The target was a universal stress protein from Comamonadaceae.

Target sequence: MFKRILVPIDGSETSKKALGVAVQMASEAGGSIRIIHALDDLSFMSGHDRRGDLISVAQENAKTLLAEAAASARAKGIDADWKFIEKLGVRLGETVASEASEWNADLIVVGTHGRKGLERVLLGSGAEQVIRAAATPVLIVRGGG

Starting minibinder sequence: MESKIKVFLELDNGEILEFDFKVPDEKGSKQYRIKYSPDDSFFSKFFKFVEDLLNPKDDFDKFEKFVKKYQ

Folding the sequences together gives this model.
């Protein structure tokens, strides 16, 4: 039974749905959740960040997002922690796959972006990267129509 | 080499979950589409069959028989 569930989030409604599914599964299994956020485009922000303010705001927003998500899961009785990940030049899927391996995740739960016309047939590029890169089973939560 | 198994889970509210995992290549890549109700403890049963498939037991016939109940 899957007991160590890794959940990448980005603050989107789809990622909130993915966390909700993971919480339900952890509750049924008696499992734990690690919530991650990966900031993978720091080189672009560096080029536009004259005082370091954009990078600092992005980091603080990510930590707030993660802390709130973990608190929500803990309020429902789940053993949850969080981790903010900054890796330059590493694709999101590789970052998620590496964390799954390092934390010994049994399952990765990801949201796909719910753009109109793409939700039923196509995966978002982030979710496809995770499936391709990870050895860990992946559950994809799609946005509603 | 690995084969890919995809299970598309349709929930009562019309949402679709997709479960993707990799198995030894001799299984061949397969897709399943099933309907799931949250009230029947489906996840616990489904993940037990997946766990059995991914472990040395390699019980693909039991996994496939289970998913076909929900097609």
């Amino acid at each position: 039974m899957f007991k160590r569930i890794l959940v990448p989030i980005d603050g989107s409604e789809t990622s909130k749905k993915a966390l909700g599914v993971a919480v339900q599964m952890a509750s049924e299994a008696g499992g734990s959740i690690r919530i991650i956020h990966a900031l993978d485009d720091l080189s672009f922000m560096s080029g536009h960040d004259r005082r370091g303010d954009l990078i600092s705001v992005a980091q603080e927003n990510a930590k707030t997002l993660l802390a709130e998500a973990a608190a929500s899961a803990r309020a429902k009785g789940i053993d949850a922690d969080w981790k903010f990940i900054e890796k330059l030049g590493v694709r999101l899927g590789e970052t998620v796959a590496s964390e799954a391996s390092e934390w010994n995740a049994d399952l990765i739960v990801v949201g796909t972006h719910g753009r109109k016309g793409l939700e039923r047939v196509l995966l978002g590029s982030g979710a496809e990267q995770v499936i391709r890169a990870a050895a860990t089973p992946v559950l994809i939560v799609r946005g509603g129509g | 080499m690995e084969s890919k198994i995809k299970v598309f889970l349709e929930l009562d509210n019309g949402e679709i979950l997709e479960f993707d995992f990799k198995v030894p290549d001799e299984k061949g890549s397969k897709q399943y589409r099933i309907k799931y109700s949250p009230d029947d403890s489906f996840f616990s049963k489904f993940f037990k069959f997946v766990e059995d498939l991914l472990n040395p037991k390699d019980d693909f016939d039991k996994f496939e028989k289970f998913v076909k109940k929900y097609q």

All structures, and the effect of every mutation on binding, were computed rather than measured.

Candidate 1 carried E18D/D20S/E51Q and was expected to bind less well than the reference, the starting design. On binder strand 2, D18 kept the backbone hydrogen bond to target I140 and the salt bridge to R142, while S20 still met target I131 and V138. On helix 1, Q51 added a hydrogen bond to the target M1 backbone and packing against F2. These contacts did not explain the decline.

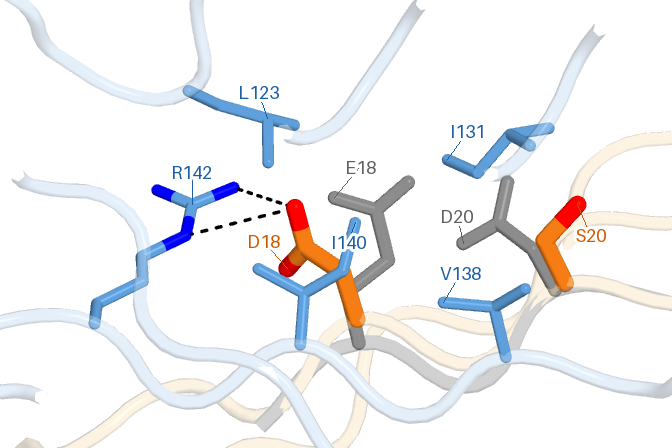
E18D/D20S near target I131, V138, I140 and R142, with old side chains in gray, new ones in orange and target residues in blue. These views use one predicted model apiece and draw its polar contacts as dashes; the discussion ignores those that don't recur across predictions.

Candidate 2, E15K/F43H/E51R, appeared to disfavor binding strongly, and the binder could not be placed reliably. In the reference, E15 formed a salt bridge with target K17, so a lysine there may have turned attraction into repulsion. F43 had only grazed target Q24 and E28, and E51 had rested on M1.

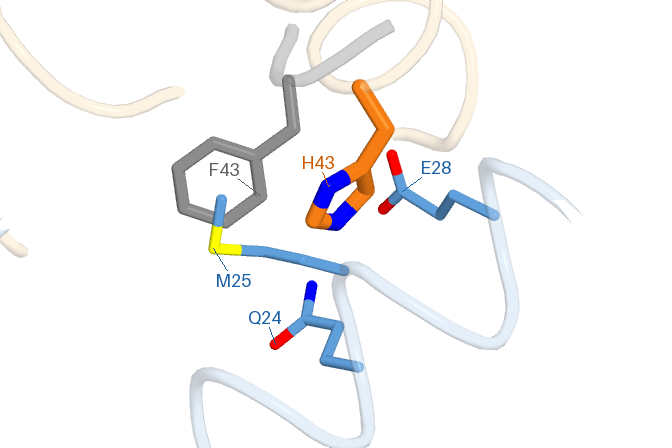
F43H, overlaid on the reference pose, near target Q24, M25 and E28.

In candidate 3, L17I/D20E/F43N rendered the binder far less potent in the prediction, with no dependable binding mode. Binder L17 had packed against target V141, and D20 against I131. Isoleucine branches closer to the backbone than leucine and may have fitted differently, but its effect could not be separated from the longer acid at 20 or the lost ring at 43.

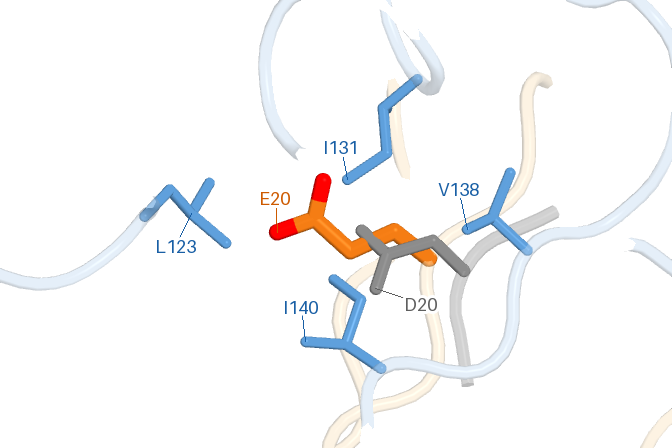
D20E near target L123, I131, V138 and I140.

Candidate 4 introduced I16T/K22P, and predicted affinity fell below the reference. Its placement was uncertain. I16 had paired with the backbone of target R142, and K22 had hydrogen-bonded to the backbone of target I131, R132 and A134. Proline has no hydrogen bond donor and fits poorly in strands, so it may have unsettled that end of strand 2.

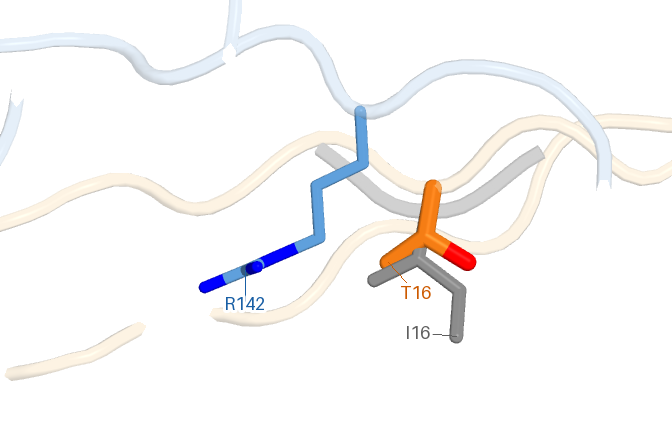
I16T beside target R142.

With E15K/L17I/D20A in candidate 5, modelled affinity was lowered sharply and no credible complex emerged. The mutations again put a positive charge opposite target K17 and reshaped the side chain on target V141, while leaving only a methyl group to meet I131. Any of the three could have contributed.

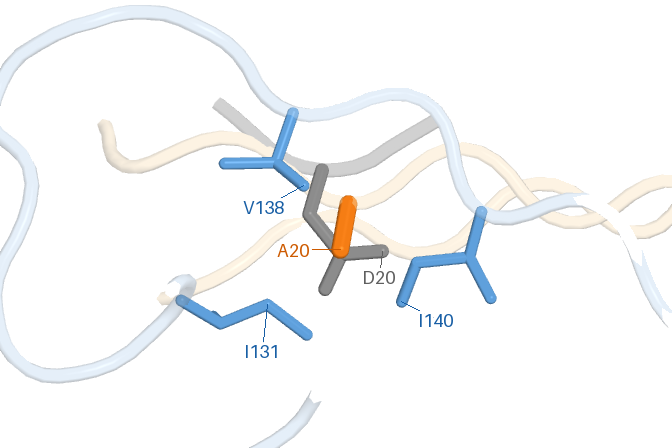
D20A near target I131, V138 and I140.

Candidate 6 carried E18Q/D20G and was expected to bind more weakly than the reference. Its position on the target was unresolved. Glutamine lacked the charge that E18 had used to pair with target R142. Glycine removed the side chain lying on target I131 and probably loosened a strand held by backbone hydrogen bonds.

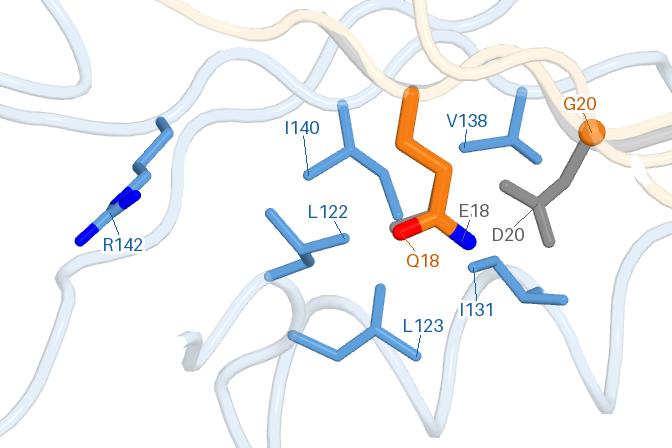
E18Q/D20G near target I131, V138, I140 and R142.

Candidate 7, D20H/F47M/L54I, appeared to favor binding and became the reference. H20 kept the backbone bond to target V138 and the packing on I131, where a mostly neutral ring may have suited the nonpolar surface better than an acid. On helix 1, M47 touched target F2, whereas F47 had also reached M25. I54, like L54, only brushed target P137. No new contact accounted for the gain.

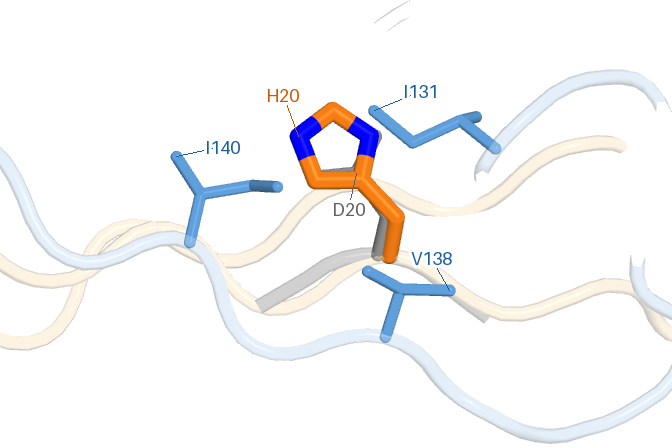
D20H near target I131, V138 and I140.

In candidate 8, E18Y/H20Y/F21I made the binder much less potent by prediction, and its pose was unreliable. Tyrosine at 18 gave up the salt bridge to target R142, tyrosine at 20 brought a larger ring to target I131, and isoleucine replaced the ring that had lain on target P137. Together they may have spoiled the fit along strand 2.

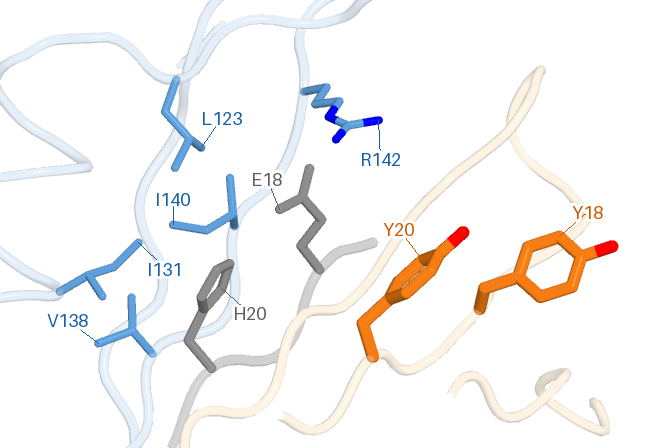
E18Y/H20Y, overlaid on the reference pose, near target I131, V138, I140 and R142.

Candidate 9 introduced E18D/F21D, and computed binding dropped far below the reference, with no settled pose. D18 had still reached target R142 in candidate 1, which made F21D the likelier cause. It put a small, charged side chain where an aromatic ring had covered target P137.

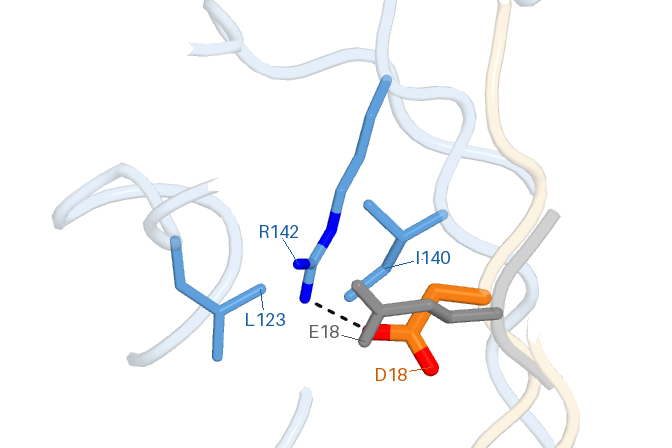
E18D near target L123, I140 and R142.

With E18W/F21Y/K22L in candidate 10, predicted affinity was greatly reduced, and the binder found no convincing position. Tryptophan could not form the salt bridge to target R142, and leucine could not make lysine's side-chain hydrogen bonds to the target backbone at I131, R132 and A134. Tyrosine kept a ring at 21, but its own effect was not isolated.

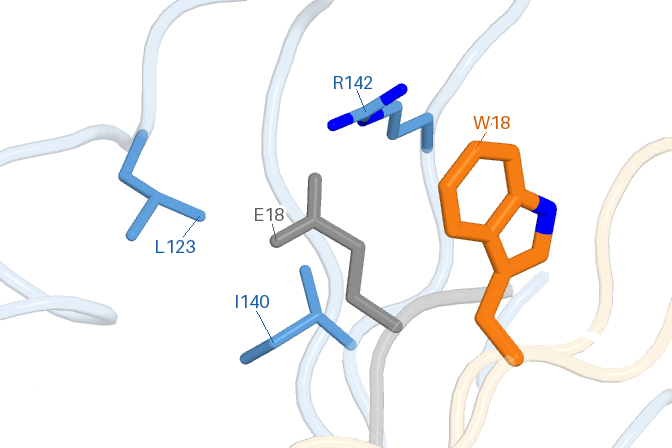
E18W, overlaid on the reference pose, near target L123, I140 and R142.

Candidate 11 carried F19M/K48R/E51S, was expected to bind better than the reference, and replaced it. F19 had packed on target L107, P137, V138 and L139, whereas the more flexible M19 lay against F2, L107 and L139. R48 reached target M1, where K48 had made no lasting contact. S51 kept the hydrogen bond from position 51 to the M1 backbone and also packed on M1 and F2.

The binder shifted, so that I16 gained backbone pairing and packing with target R142 while K22 lost its bonds to I131 and R132. A closer fit around the target's N-terminus may have helped, though the credit belonged to the set.

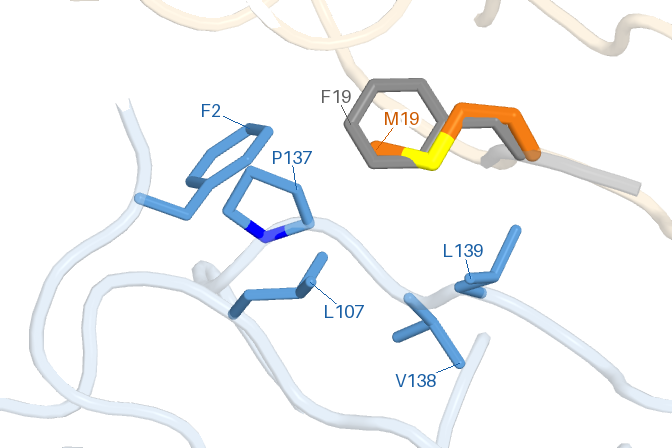
F19M among target F2, L107, P137, V138 and L139.

Candidate 12, E18F/M47R, appeared to weaken binding severely and gave no trustworthy pose. In the current reference, M47 sat against target F2, M25 and L107. Arginine probably paid a price for bringing charge into that hydrophobic patch, while phenylalanine at 18 removed the ion pair with target R142.

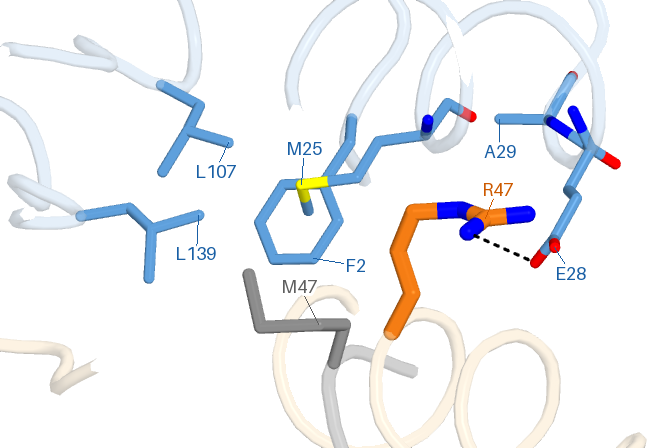
M47R near target F2, M25, E28, L107 and L139.

In candidate 13, R33N/M47Y left the binder less potent in the model. Position 33, on strand 3, had no stable target contact with either residue. Y47 reached target M1 and kept F2 and M25, but lost L107. The binder moved: K22 regained its bonds to target I131 and R132 and L17 met L139, but I16 lost its hold on R142 and M19 left L107. The rigid ring may have been harder to accommodate than methionine.

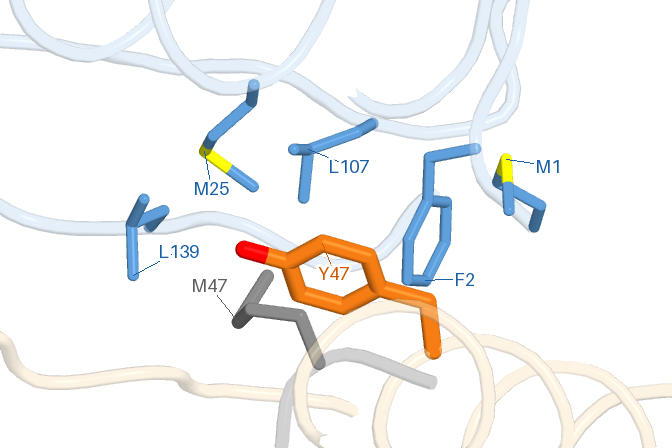
M47Y near target M1, F2, M25, L107 and L139.

Candidate 14 introduced E18K/D52S, and predicted binding declined. K18 kept its backbone bond and packing with target I140 but lost the salt bridge to R142, and the neighboring backbone bond between I16 and R142 also disappeared. S52 gave up only a marginal contact with target M1, so the charge reversal was the more plausible cause.

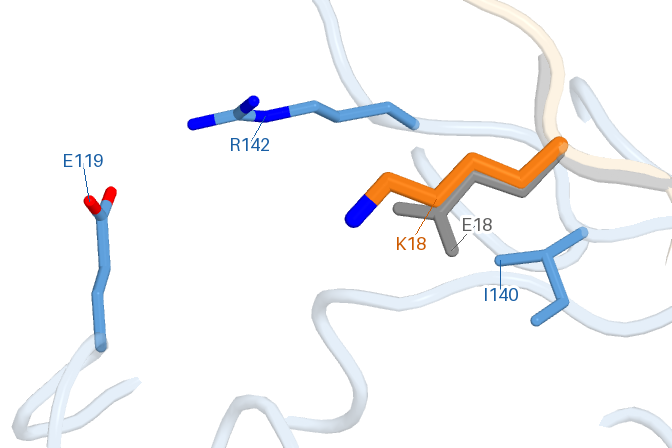
E18K near target E119, I140 and R142.

With H20N/M47L/S51D in candidate 15, modelled affinity was lowered. N20 kept histidine's contacts, but the branched L47 no longer reached target L107, and D51 lost the hydrogen bond to the target M1 backbone. The pose shifted, and I16 came off target R142, M19 came off F2, and S44 lost its hydrogen bond to E28. Several small losses may have added up.

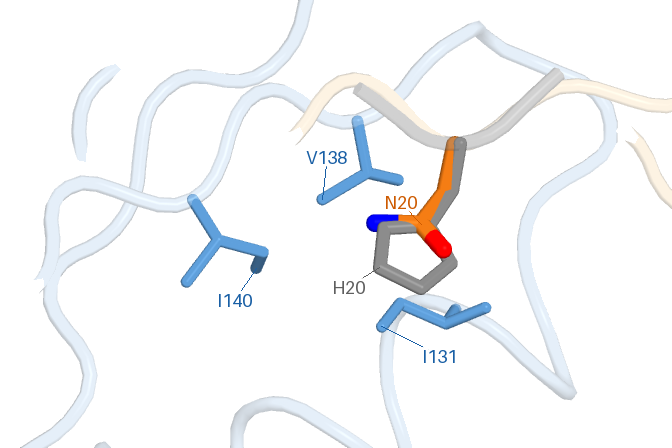
H20N near target I131, V138 and I140.

Candidate 16 carried E18R/F21Q/R48N and was expected to bind far less well than the reference. No reliable placement was found. R18 would have faced the like charge of target R142, Q21 removed the aromatic ring from target P137, and N48 was probably too short to lie on target M1 as arginine had.

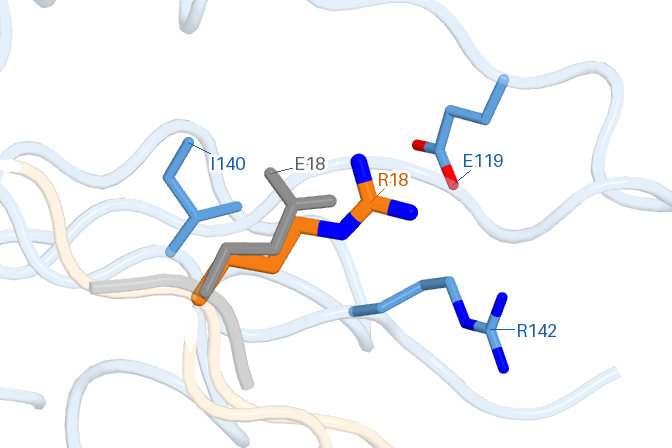
E18R near target E119, I140 and R142.

Candidate 17, F8I/P56G, appeared to strengthen binding and became the reference. Neither position 8, on strand 1, nor position 56, in a loop, touched the target consistently before or after. Binder M19 and V50 even lost their packing on target F2. The contacts left the gain unexplained, though a change in the binder's own packing or flexibility was possible.

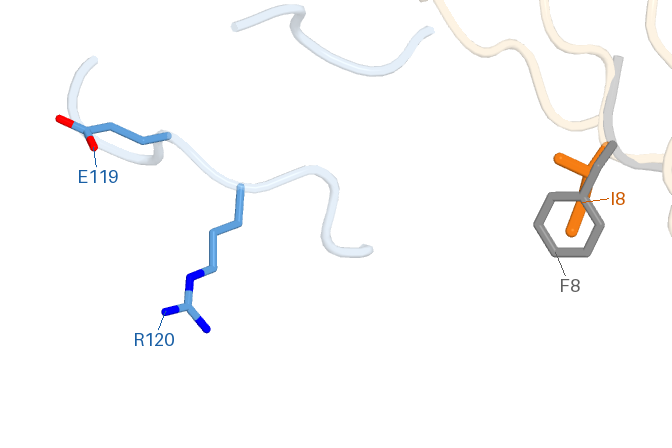
F8I with target E119 and R120.

In candidate 18, E15D/K22R/D40K rendered the binder about as potent as before in the prediction, and the mutations were not kept. E15 and K22 had by then only skimmed target K17 and A134. D15 formed a salt bridge with K17 and a hydrogen bond to the target G144 backbone, R22 bonded to the backbone of A134 and A135, and K40 came just within reach of target Q24. These polar contacts at the rim may have gained little over contacts with water.

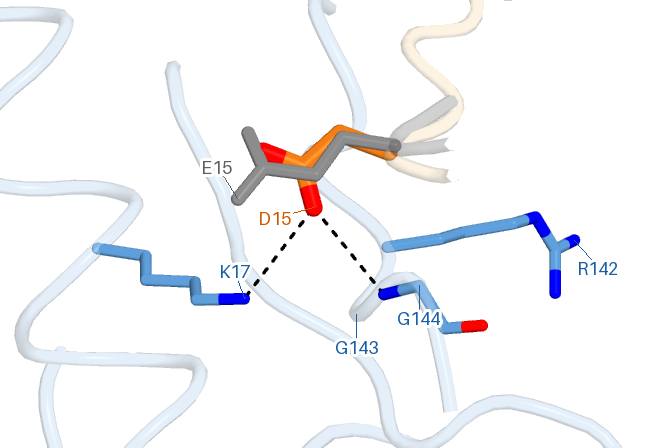
E15D near target K17, R142, G143 and G144.

The best design overall was candidate 17, which carried F8I/F19M/D20H/F47M/K48R/E51S/L54I/P56G relative to the start. It was predicted to bind far better than the starting design, with a confidently modelled interface.

Final sequence: MESKIKVILELDNGEILEMHFKVPDEKGSKQYRIKYSPDDSFFSKFMRFVSDLINGKDDFDKFEKFVKKYQ

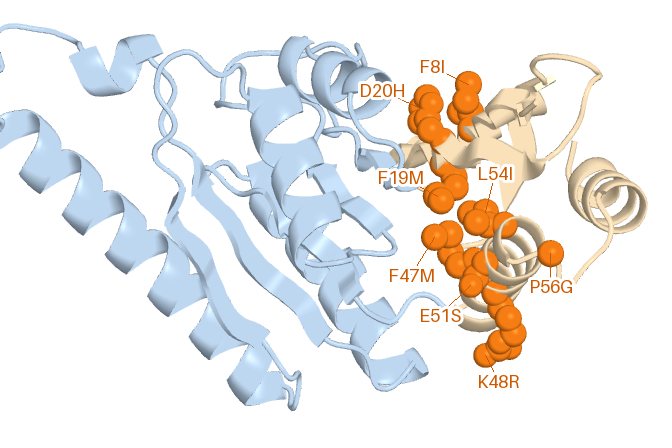
The final complex, with the target in pale blue, the binder in pale orange and the side chains that differ from the start as orange spheres.

The predictions favored a binder that paired strand 2 with the target backbone, through I16 to R142, E18 to I140 and H20 to V138. They favored glutamate at 18, opposite target R142, and nonpolar side chains nearby: L17 on target V141, M19 on L107, V138 and L139, and F21 on P137. Histidine at 20 lay on target I131.

On helix 1, they favored hydrophobic cover from F43 on target V21 and M25, a flexible M47 on F2, M25 and L107, and I54 on F2 and P137. S44 hydrogen-bonded to target E28, while R48 and the small, neutral S51 held target M1.

The predictions argued against replacing E18 or F21, although F21 was only ever changed alongside E18. They also disfavored lysine at 15, proline at 22, and arginine, tyrosine or leucine in place of M47. Extra polar contacts at the rim brought no clear predicted benefit. Every candidate combined mutations, so these preferences for individual positions remained inferences.